# An antibody Fv against a Mobiluncus mulieris toxin

Our target is the toxin component of a toxin-antitoxin system from Mobiluncus mulieris, or possibly one domain of it.

Here is its sequence: MSKIIPSAYKHGFTDADILCAWDNYVWQIVEVQEPPKVIRLGYDSKARALEVGGVFDSEDWLIIHAMKARKKYLQQVPMPVRGYLL

Our binder is an antibody Fv, with a heavy chain (HC) and a light chain (LC), and it starts out like this: VH: EVQLVESGGGLVQPGGSLRLSCAASGFTISLDAMSWVRQAPGKGLEWVSVIEIPGSTNYADSVKGRFTISRHNSKNTLYLQMNSLRAEDTAVYYCARKHNFITVWGQGTTVTVSS VL: DIVMTQSPSFLSASVGDRVTITCRASQGVKSYRLAWYQQKPGKAPKLLIYAANALESGVPSRFSGSGSGTEFTLTISSLQPEDFATYYCQQNGKNNILTFGQGTKLEIK

Computed backbone of the complex, before any changes:
């Protein structure tokens, strides 16, 4: 189960935007293996490229972060895949 | 080194049950989607099931309701519980790690369903 | 339901030949969700190409992928003895549902 916590709304994206990008991601970056923390790069319901951050808390993914995808994460995607997110 | 080792295959009669295991090493199983993919003798690859965090699962229509994918995170092990087995379930079963794409396959374990 | 159909199903070729294998989808698929795998007899499959055209680490540059929408191709520019295998296209659907093509067996002539 994925839960969106208040920090994820900071940049003004709706539940639908956030979940669209989270569930239908193009590329996932693992930031921390234990406990799992990831950044998912995907398109929201309005075709905007988002970075969505989640932390696994033993039962649920907590979506803690959502904003327009930044260069620091886009640069971690293989070049051929990165074109899909631009 | 990332490795997947399947076990638990064998000969079983139609209607029987079997549990496959896949021991993972070199990565934490909970971070990626894990899949079972099977291959009947002389046939192509067929996706069977997937599990991801937070334990979201999906199944091929041909096994839905009969097979259950699960994992034990502290043992770093993936499972496939197969019930109500049929002759058409006879195949080599591969454990697969999906780190954006299937990047690692196990060597497979053979399941034979025969009278 | 997306069906992935490969052509040809069987191909006989000589070392040094240029080989092209086609994968057709029954509906449009996202290129970034399309992969190619190689499988040798008695062995597990191995990832060759991801995101339609990206080479996996360690894959020789004679392999290439292209295509979009409903048609994708895998090309081997100069066939080597170790390239005789079965090749599968695969797409990642929603919710990590996977669909494989039926395979193309490439044999030595």
């Amino acid at each position: 189960m994925s839960k969106i916590i208040p920090s994820a709304y900071k940049h003004g994206f709706t539940d639908a935007d956030i979940l669209c990008a989270w569930d239908n991601y193009v590329w996932q970056i693992v930031e921390v293996q234990e406990p799992p923390k990831v950044i998912r790069l995907g398109y929201d319901s309005k075709a905007r490229a988002l970075e969505v951050g989640g932390v696994f808390d033993s039962e649920d993914w907590l979506i803690i972060h959502a904003m327009k995808a930044r260069k620091k994460y886009l640069q971690q995607v293989p070049m051929p895949v990165r074109g899909y997110l631009l | 080194e990332v490795q997947l080792v399947e076990s638990g295959g064998g000969l079983v009669q139609p209607g029987g049950s079997l549990r496959l295991s896949c021991a993972a090493s070199g990565f934490t199983i909970s971070l990626d989607a894990m899949s079972w993919v099977r291959q009947a003798p002389g046939k192509g690859l067929e996706w069977v099931s997937v599990i991801e965090i937070p334990g979201s699962t999906n199944y091929a229509d041909s096994v839905k309701g009969r097979f259950t994918i699960s994992r034990h995170n502290s043992k770093n092990t993936l499972y496939l519980q197969m019930n109500s087995l049929r002759a058409e379930d006879t195949a080599v079963y591969y454990c697969a790690r999906k780190h954006n794409f299937i990047t690692v396959w196990g060597q497979g374990t053979t399941v034979t369903v025969s009278s | 339901d997306i069906v992935m159909t490969q052509s040809p199903s069987f191909l006989s070729a000589s070392v040094g030949d240029r080989v092209t294998i086609t994968c057709r989808a029954s509906q449009g698929v996202k290129s970034y969700r399309l992969a190619w795998y190689q499988q040798k007899p008695g062995k597990a499959p191995k990832l060759l190409i991801y995101a339609a055209n990206a080479l996996e680490s360690g894959v020789p540059s004679r392999f290439s992928g292209s295509g979009s929408g409903t048609e994708f191709t895998l090309t081997i520019s100069s066939l080597q003895p170790e390239d005789f295998a079965t090749y599968y296209c695969q797409q990642n659907g929603k919710n990590n549902i996977l669909t494989f093509g039926q395979g193309t067996k490439l044999e030595i002539k």

The site includes the target's loop and strand from N24 to V30, the loop around Q33 and P36, the strand aromatics F56 and W61, and the helix bearing P80, V81 and Y84. Numbering is sequential along each chain rather than by an antibody scheme. Binder residues carry HC or LC, and unmarked residues are the target's.

Every structure and every binding outcome here is computed, not measured. At each step, we compare a variant with the parent sequence, meaning the best design so far.

## HC N100G

Variant HC N100G has far lower predicted target affinity than the parent sequence. In the parent, this CDR-H3 asparagine rests on W27 and hydrogen bonds to the backbone of Q28. With glycine, no reliable complex emerges. Removing the side chain and loosening the loop probably costs us an anchor, and we keep the asparagine.

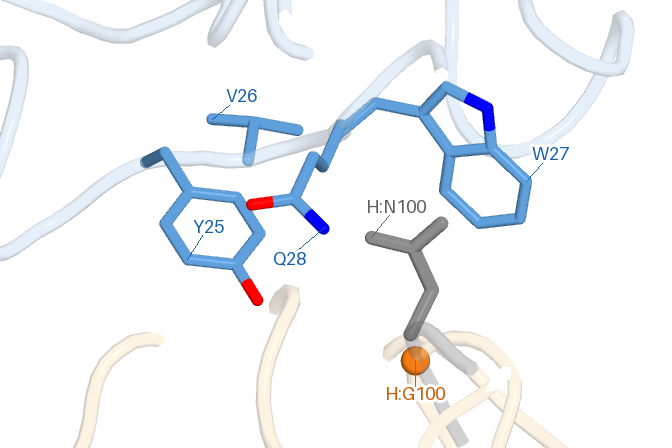
HC N100G beside target residues Y25 to Q28, with the old side chain gray, the new one orange and the target blue. These views use one predicted model apiece and draw its polar contacts as dashes; only those that persist from model to model count as bonds in the text.

## HC P54S

With HC P54S, predicted binding comes out about equal to the parent's. The CDR-H2 proline lies against M1 and W61, whereas serine only grazes W61. So the proline's contacts seem to be worth little, and serine offers nothing extra. The parent stays.

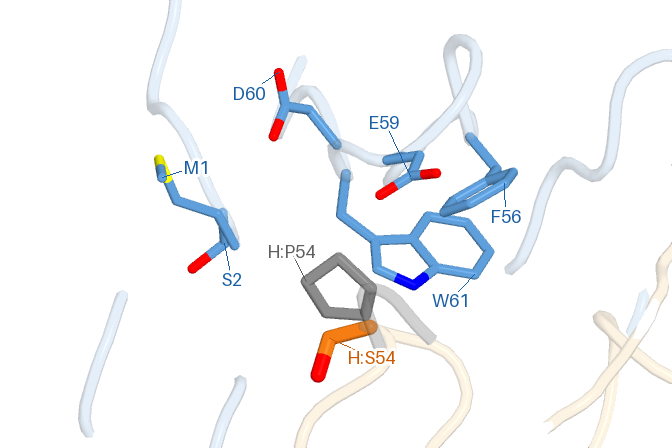
HC P54S with target residues including M1, F56 and W61.

## HC P54E

The HC P54E variant gains predicted affinity. Glutamate gives up M1, packs against both F56 and W61, and hydrogen bonds to W61. Its length may let it lie along the rings while offering a polar tip.

The neighbors adjust too. HC S30 now hydrogen bonds to Q33, HC I53 reaches V30, and LC Y32 bonds to the backbone of N24, while HC L31 leaves P36. The gain may be spread across these changes. This is our new parent.

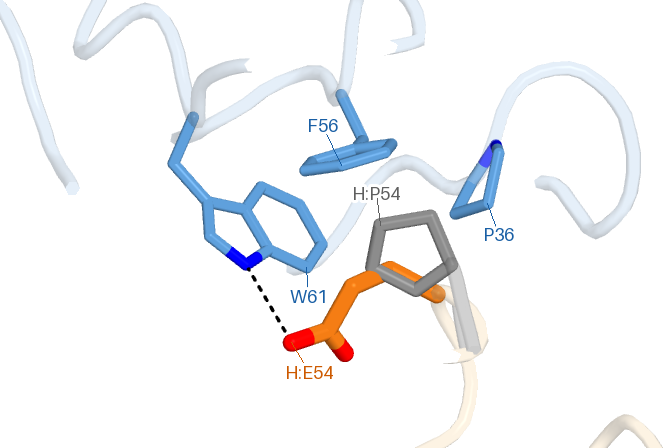
HC P54E near target P36, F56 and W61, with the old binder laid onto the new pose.

## HC L31S

When you put HC L31S into the binder, predicted affinity rises. At this CDR-H1 position, both leucine and serine touch Q33, and HC T28 now joins in. A small polar residue plausibly suits a glutamine neighbor better than a bulky hydrophobic one. Notice that HC E54 loses its hydrogen bond to W61, so that bond appears dispensable. We carry the serine forward.

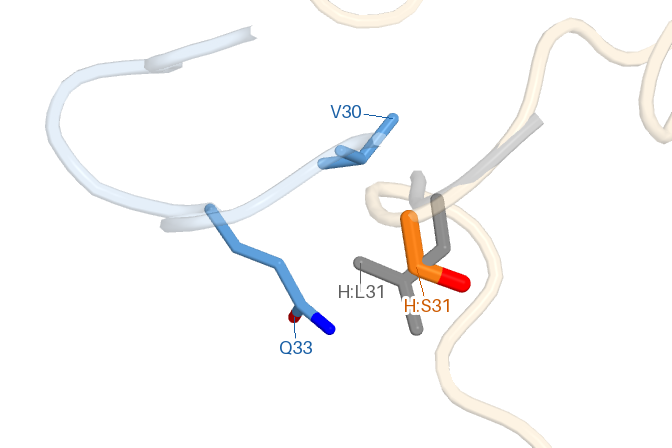
HC L31S beside target V30 and Q33.

## HC S56P

Variant HC S56P has lower predicted affinity than the parent. The CDR-H2 serine has no lasting contact, and proline picks one up with F56. But HC E54 trades W61 for P36, and HC T28 leaves Q33. Proline's rigid backbone may reshape the loop at a cost that outweighs the new packing. We stay with serine.

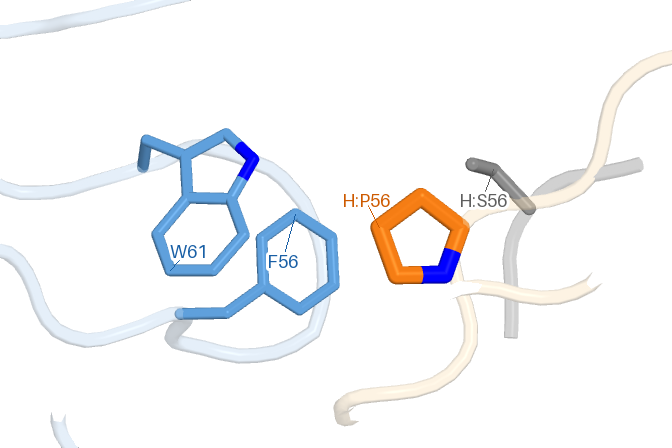
HC S56P near target F56 and W61.

## HC S30L

With HC S30L, computed binding is about level with the parent's. In CDR-H1, serine's hydrogen bond to Q33 gives way to leucine packing against Q33 and E34. That looks like an even exchange, and the parent is unchanged.

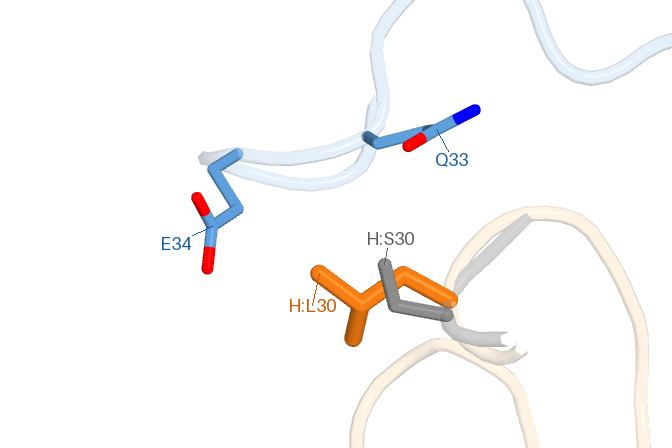
HC S30L beside target Q33 and E34.

## HC E54A/H99K

The HC E54A/H99K variant loses predicted affinity. Alanine still touches F56 and W61, though with less side chain to offer. In CDR-H3, the histidine only brushes W27, and lysine finds no stable partner. HC T28 also leaves Q33, and HC I53 leaves V30. We cannot divide the loss between the substitutions, and we take neither.

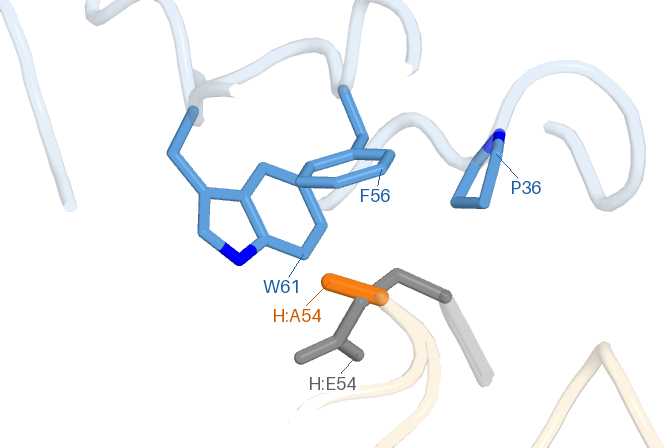
HC E54A with target P36, F56 and W61.

## HC I53F/E54S

When you put HC I53F/E54S into the binder, predicted affinity falls sharply. The CDR-H2 isoleucine sits among V30, P36 and W61. Phenylalanine keeps P36 and W61 but swaps V30 for V38. Serine retains glutamate's aromatic partners, while HC T28 loses Q33. The ring may fit poorly, the serine may be too short, or both. The parent stands.

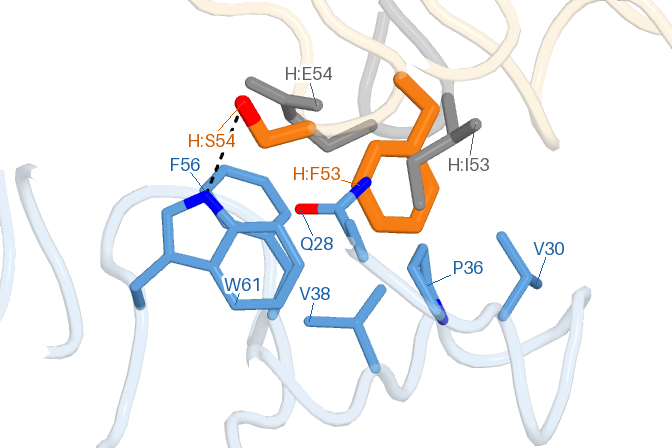
HC I53F/E54S among target residues including V30, P36, V38, F56 and W61.

## HC I53A/N100L

Variant HC I53A/N100L has much lower predicted affinity than the parent, and it yields no trustworthy pose. Alanine trims the side chain that meets V30, P36 and W61, and leucine lacks the amide with which asparagine can bond to the Q28 backbone. Either could matter, although the result echoes HC N100G. We discard the pair.

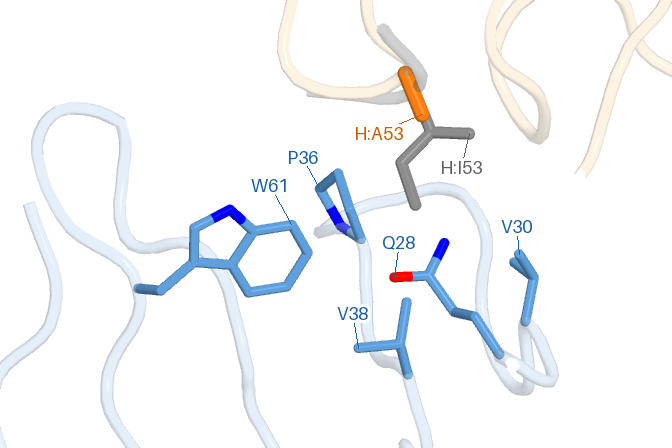
HC I53A near target V30, P36 and W61, with the variant laid onto the earlier design's pose.

## HC S30L/H99K

With HC S30L/H99K, predicted binding comes out stronger than for the parent. Leucine again exchanges serine's hydrogen bond for packing on Q33 and E34. This time lysine settles against W27, which histidine hardly reaches, and its long hydrocarbon stem suits an indole face. HC N100 now hydrogen bonds to the backbone of Y25 and V26, and HC T28 turns its packing on Q33 into a hydrogen bond. HC S31 eases off Q33, and HC I53 leaves V30.

HC S30L alone makes no clear difference on this same parent, which points to the lysine. But we never see lysine alone, and it may need the leucine. Both go forward.

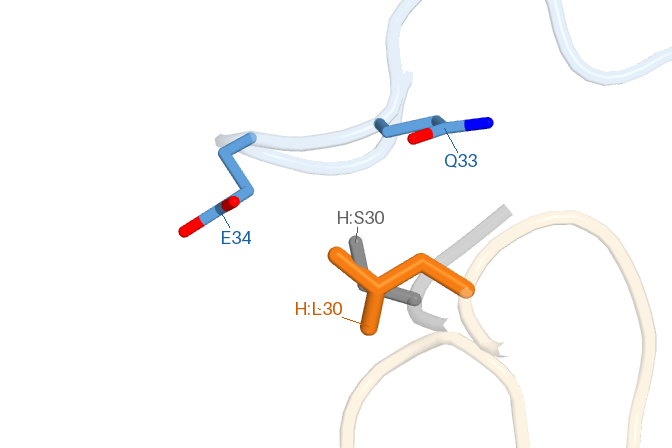
HC S30L, from the paired substitution, beside target Q33 and E34.

## HC S31A

The HC S31A variant loses predicted affinity. Serine only skims V30 and Q33, while alanine packs against Q33. Yet HC T28 loses its bond to Q33, HC K99 leaves W27, and HC N100 exchanges its Y25 bond for its earlier contacts with W27 and Q28. HC I53 regains V30. Serine's small polar side chain may help hold the parent's arrangement indirectly, so we keep it.

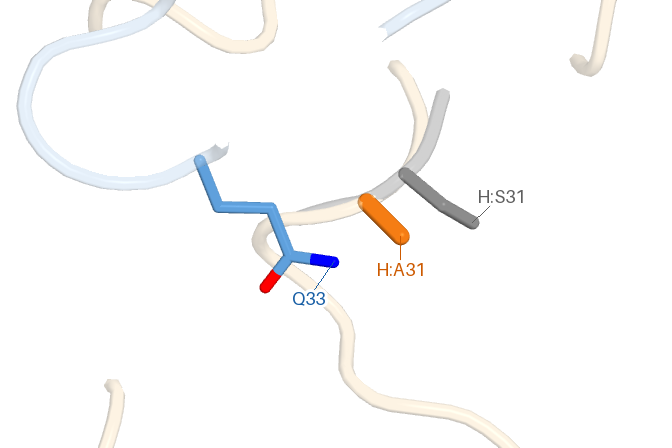
HC S31A beside target Q33.

## LC Y32N

When you put LC Y32N into the binder, predicted affinity drops steeply. This CDR-L1 tyrosine packs against N24, V26, Y43 and Y84, and hydrogen bonds to the backbone of N24. Asparagine holds only V26 and Y84, and HC T28 loses its Q33 bond. Polarity without the ring's reach seems insufficient, and tyrosine stays.

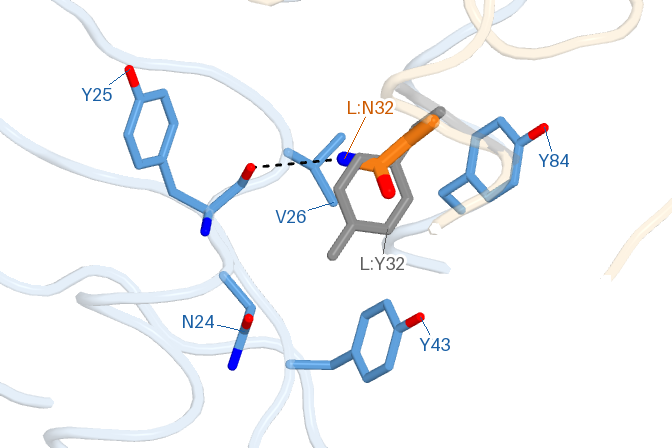
LC Y32N among target N24, Y25, V26, Y43 and Y84.

## LC Y32I

Variant LC Y32I has far lower predicted affinity than the parent. Isoleucine keeps V26 and Y84 and adds V81, but misses N24 and Y43. The heavy chain's contacts rearrange as well, with HC T28, HC I53 and HC K99 losing Q33, W61 and W27, respectively. So hydrophobic bulk seems insufficient too, and we keep tyrosine, which offers a long flat ring and a hydroxyl together.

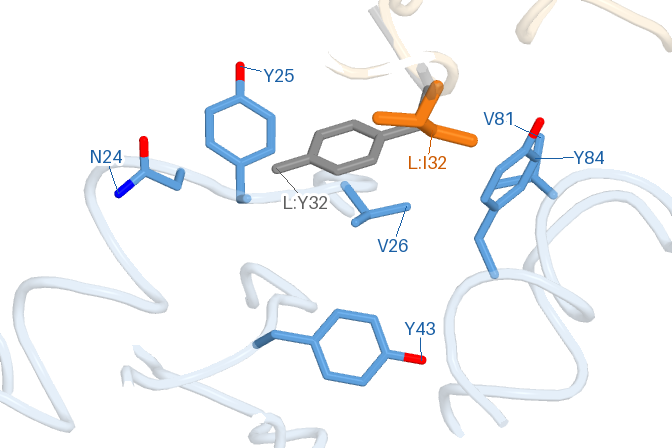
LC Y32I with target residues including N24, V26, Y43, V81 and Y84.

## LC Y32S/A54V

With LC Y32S/A54V, predicted binding is much weaker than the parent's, and no dependable pose is found. Serine removes the ring that spans N24, V26, Y43 and Y84, while valine adds bulk where the CDR-L2 alanine meets P80. Losing tyrosine could be explanation enough, so we learn little about valine. Neither is kept.

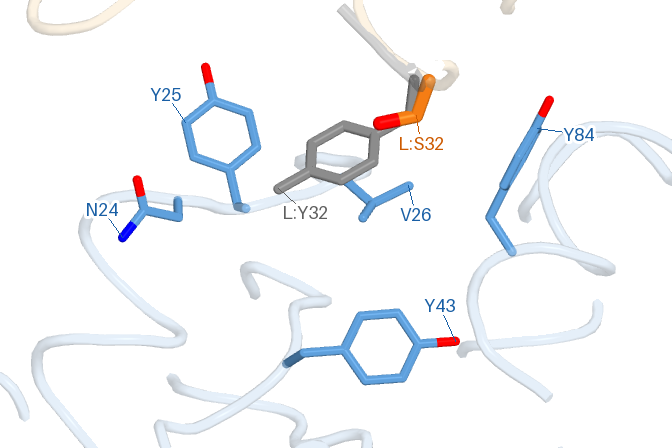
LC Y32S near target N24, Y25, V26, Y43 and Y84.

## HC S31T with LC R33N

The variant with HC S31T and LC R33N loses a great deal of predicted affinity. Threonine presses on Q33, which serine only skims. In CDR-L1, arginine hydrogen bonds to the backbone of Y25, and the shorter asparagine makes no lasting contact. The bonds from HC T28 to Q33 and from HC N100 to Y25 also go. Arginine's lost reach is a plausible cause, but threonine may contribute. We keep the parent.

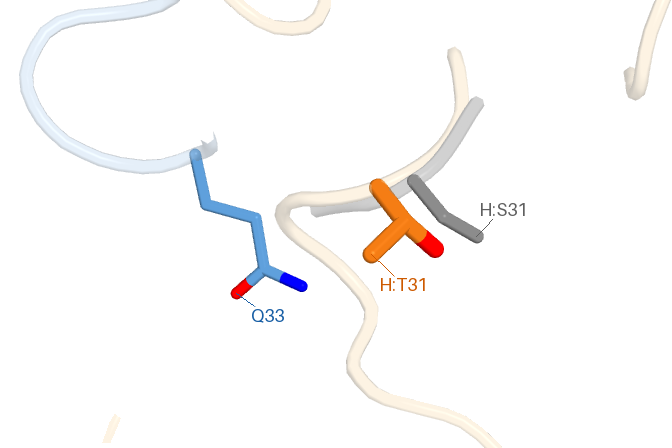
HC S31T beside target Q33.

## HC E54S

When you put HC E54S into the binder, predicted affinity falls a long way. Glutamate lies against F56 and W61, but serine just brushes W61, and the pose moves. HC T28 and HC L30 lose Q33, and HC K99 loses W27. Other contacts form, including HC N100 and LC Y50 on W27, without making up the loss. Serine roughly matches proline here earlier on, and glutamate beats both, perhaps because its length steadies the loop on the aromatics. Glutamate stays.

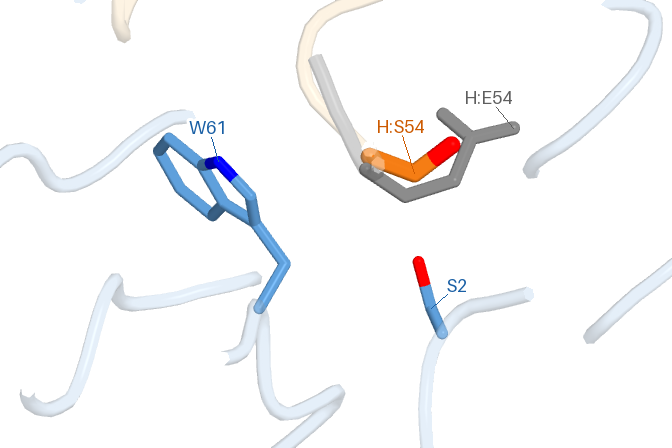
HC E54S near target S2 and W61, with the old binder laid onto the new pose.

## What this target wants from a binder

Our best design carries HC S30L/L31S/P54E/H99K. Its predicted binding is far stronger than the starting design's, and its interface is modelled with confidence.

Here is its sequence: VH: EVQLVESGGGLVQPGGSLRLSCAASGFTILSDAMSWVRQAPGKGLEWVSVIEIEGSTNYADSVKGRFTISRHNSKNTLYLQMNSLRAEDTAVYYCARKKNFITVWGQGTTVTVSS VL: DIVMTQSPSFLSASVGDRVTITCRASQGVKSYRLAWYQQKPGKAPKLLIYAANALESGVPSRFSGSGSGTEFTLTISSLQPEDFATYYCQQNGKNNILTFGQGTKLEIK

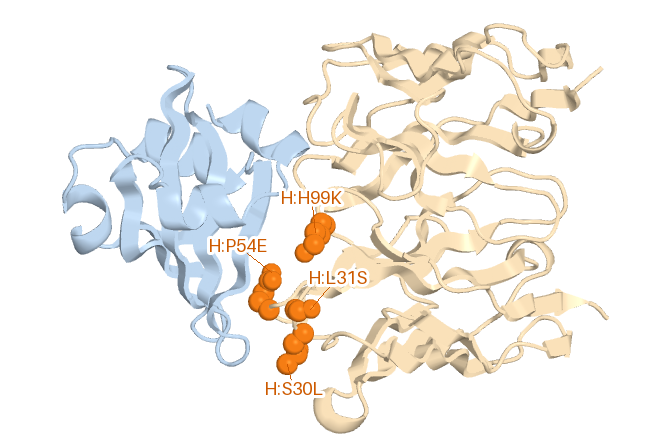
The whole final complex, with the target pale blue, the binder pale orange and the side chains that differ from the start as orange spheres.

The predictions favor polar side chains that reach the target's backbone from N24 to V26: tyrosine at LC 32, asparagine at HC 100 and, less certainly, arginine at LC 33. The tyrosine also lies against V26, Y43 and Y84, and no replacement we try comes close.

On the target's aromatics, they favor long side chains, with glutamate at HC 54 against F56 and W61, and lysine at HC 99 joining HC F101 on W27. Isoleucine at HC 53 fits between P36 and W61, though we only change it in pairs. Near Q33, they favor a small polar serine at HC 31, with leucine at HC 30 accompanying the lysine.

Finally, the predictions argue against shortening LC Y32 or HC E54, stripping the amide from HC N100, making HC 31 nonpolar, or putting proline at HC 56, where a new contact comes at the expense of those already in place.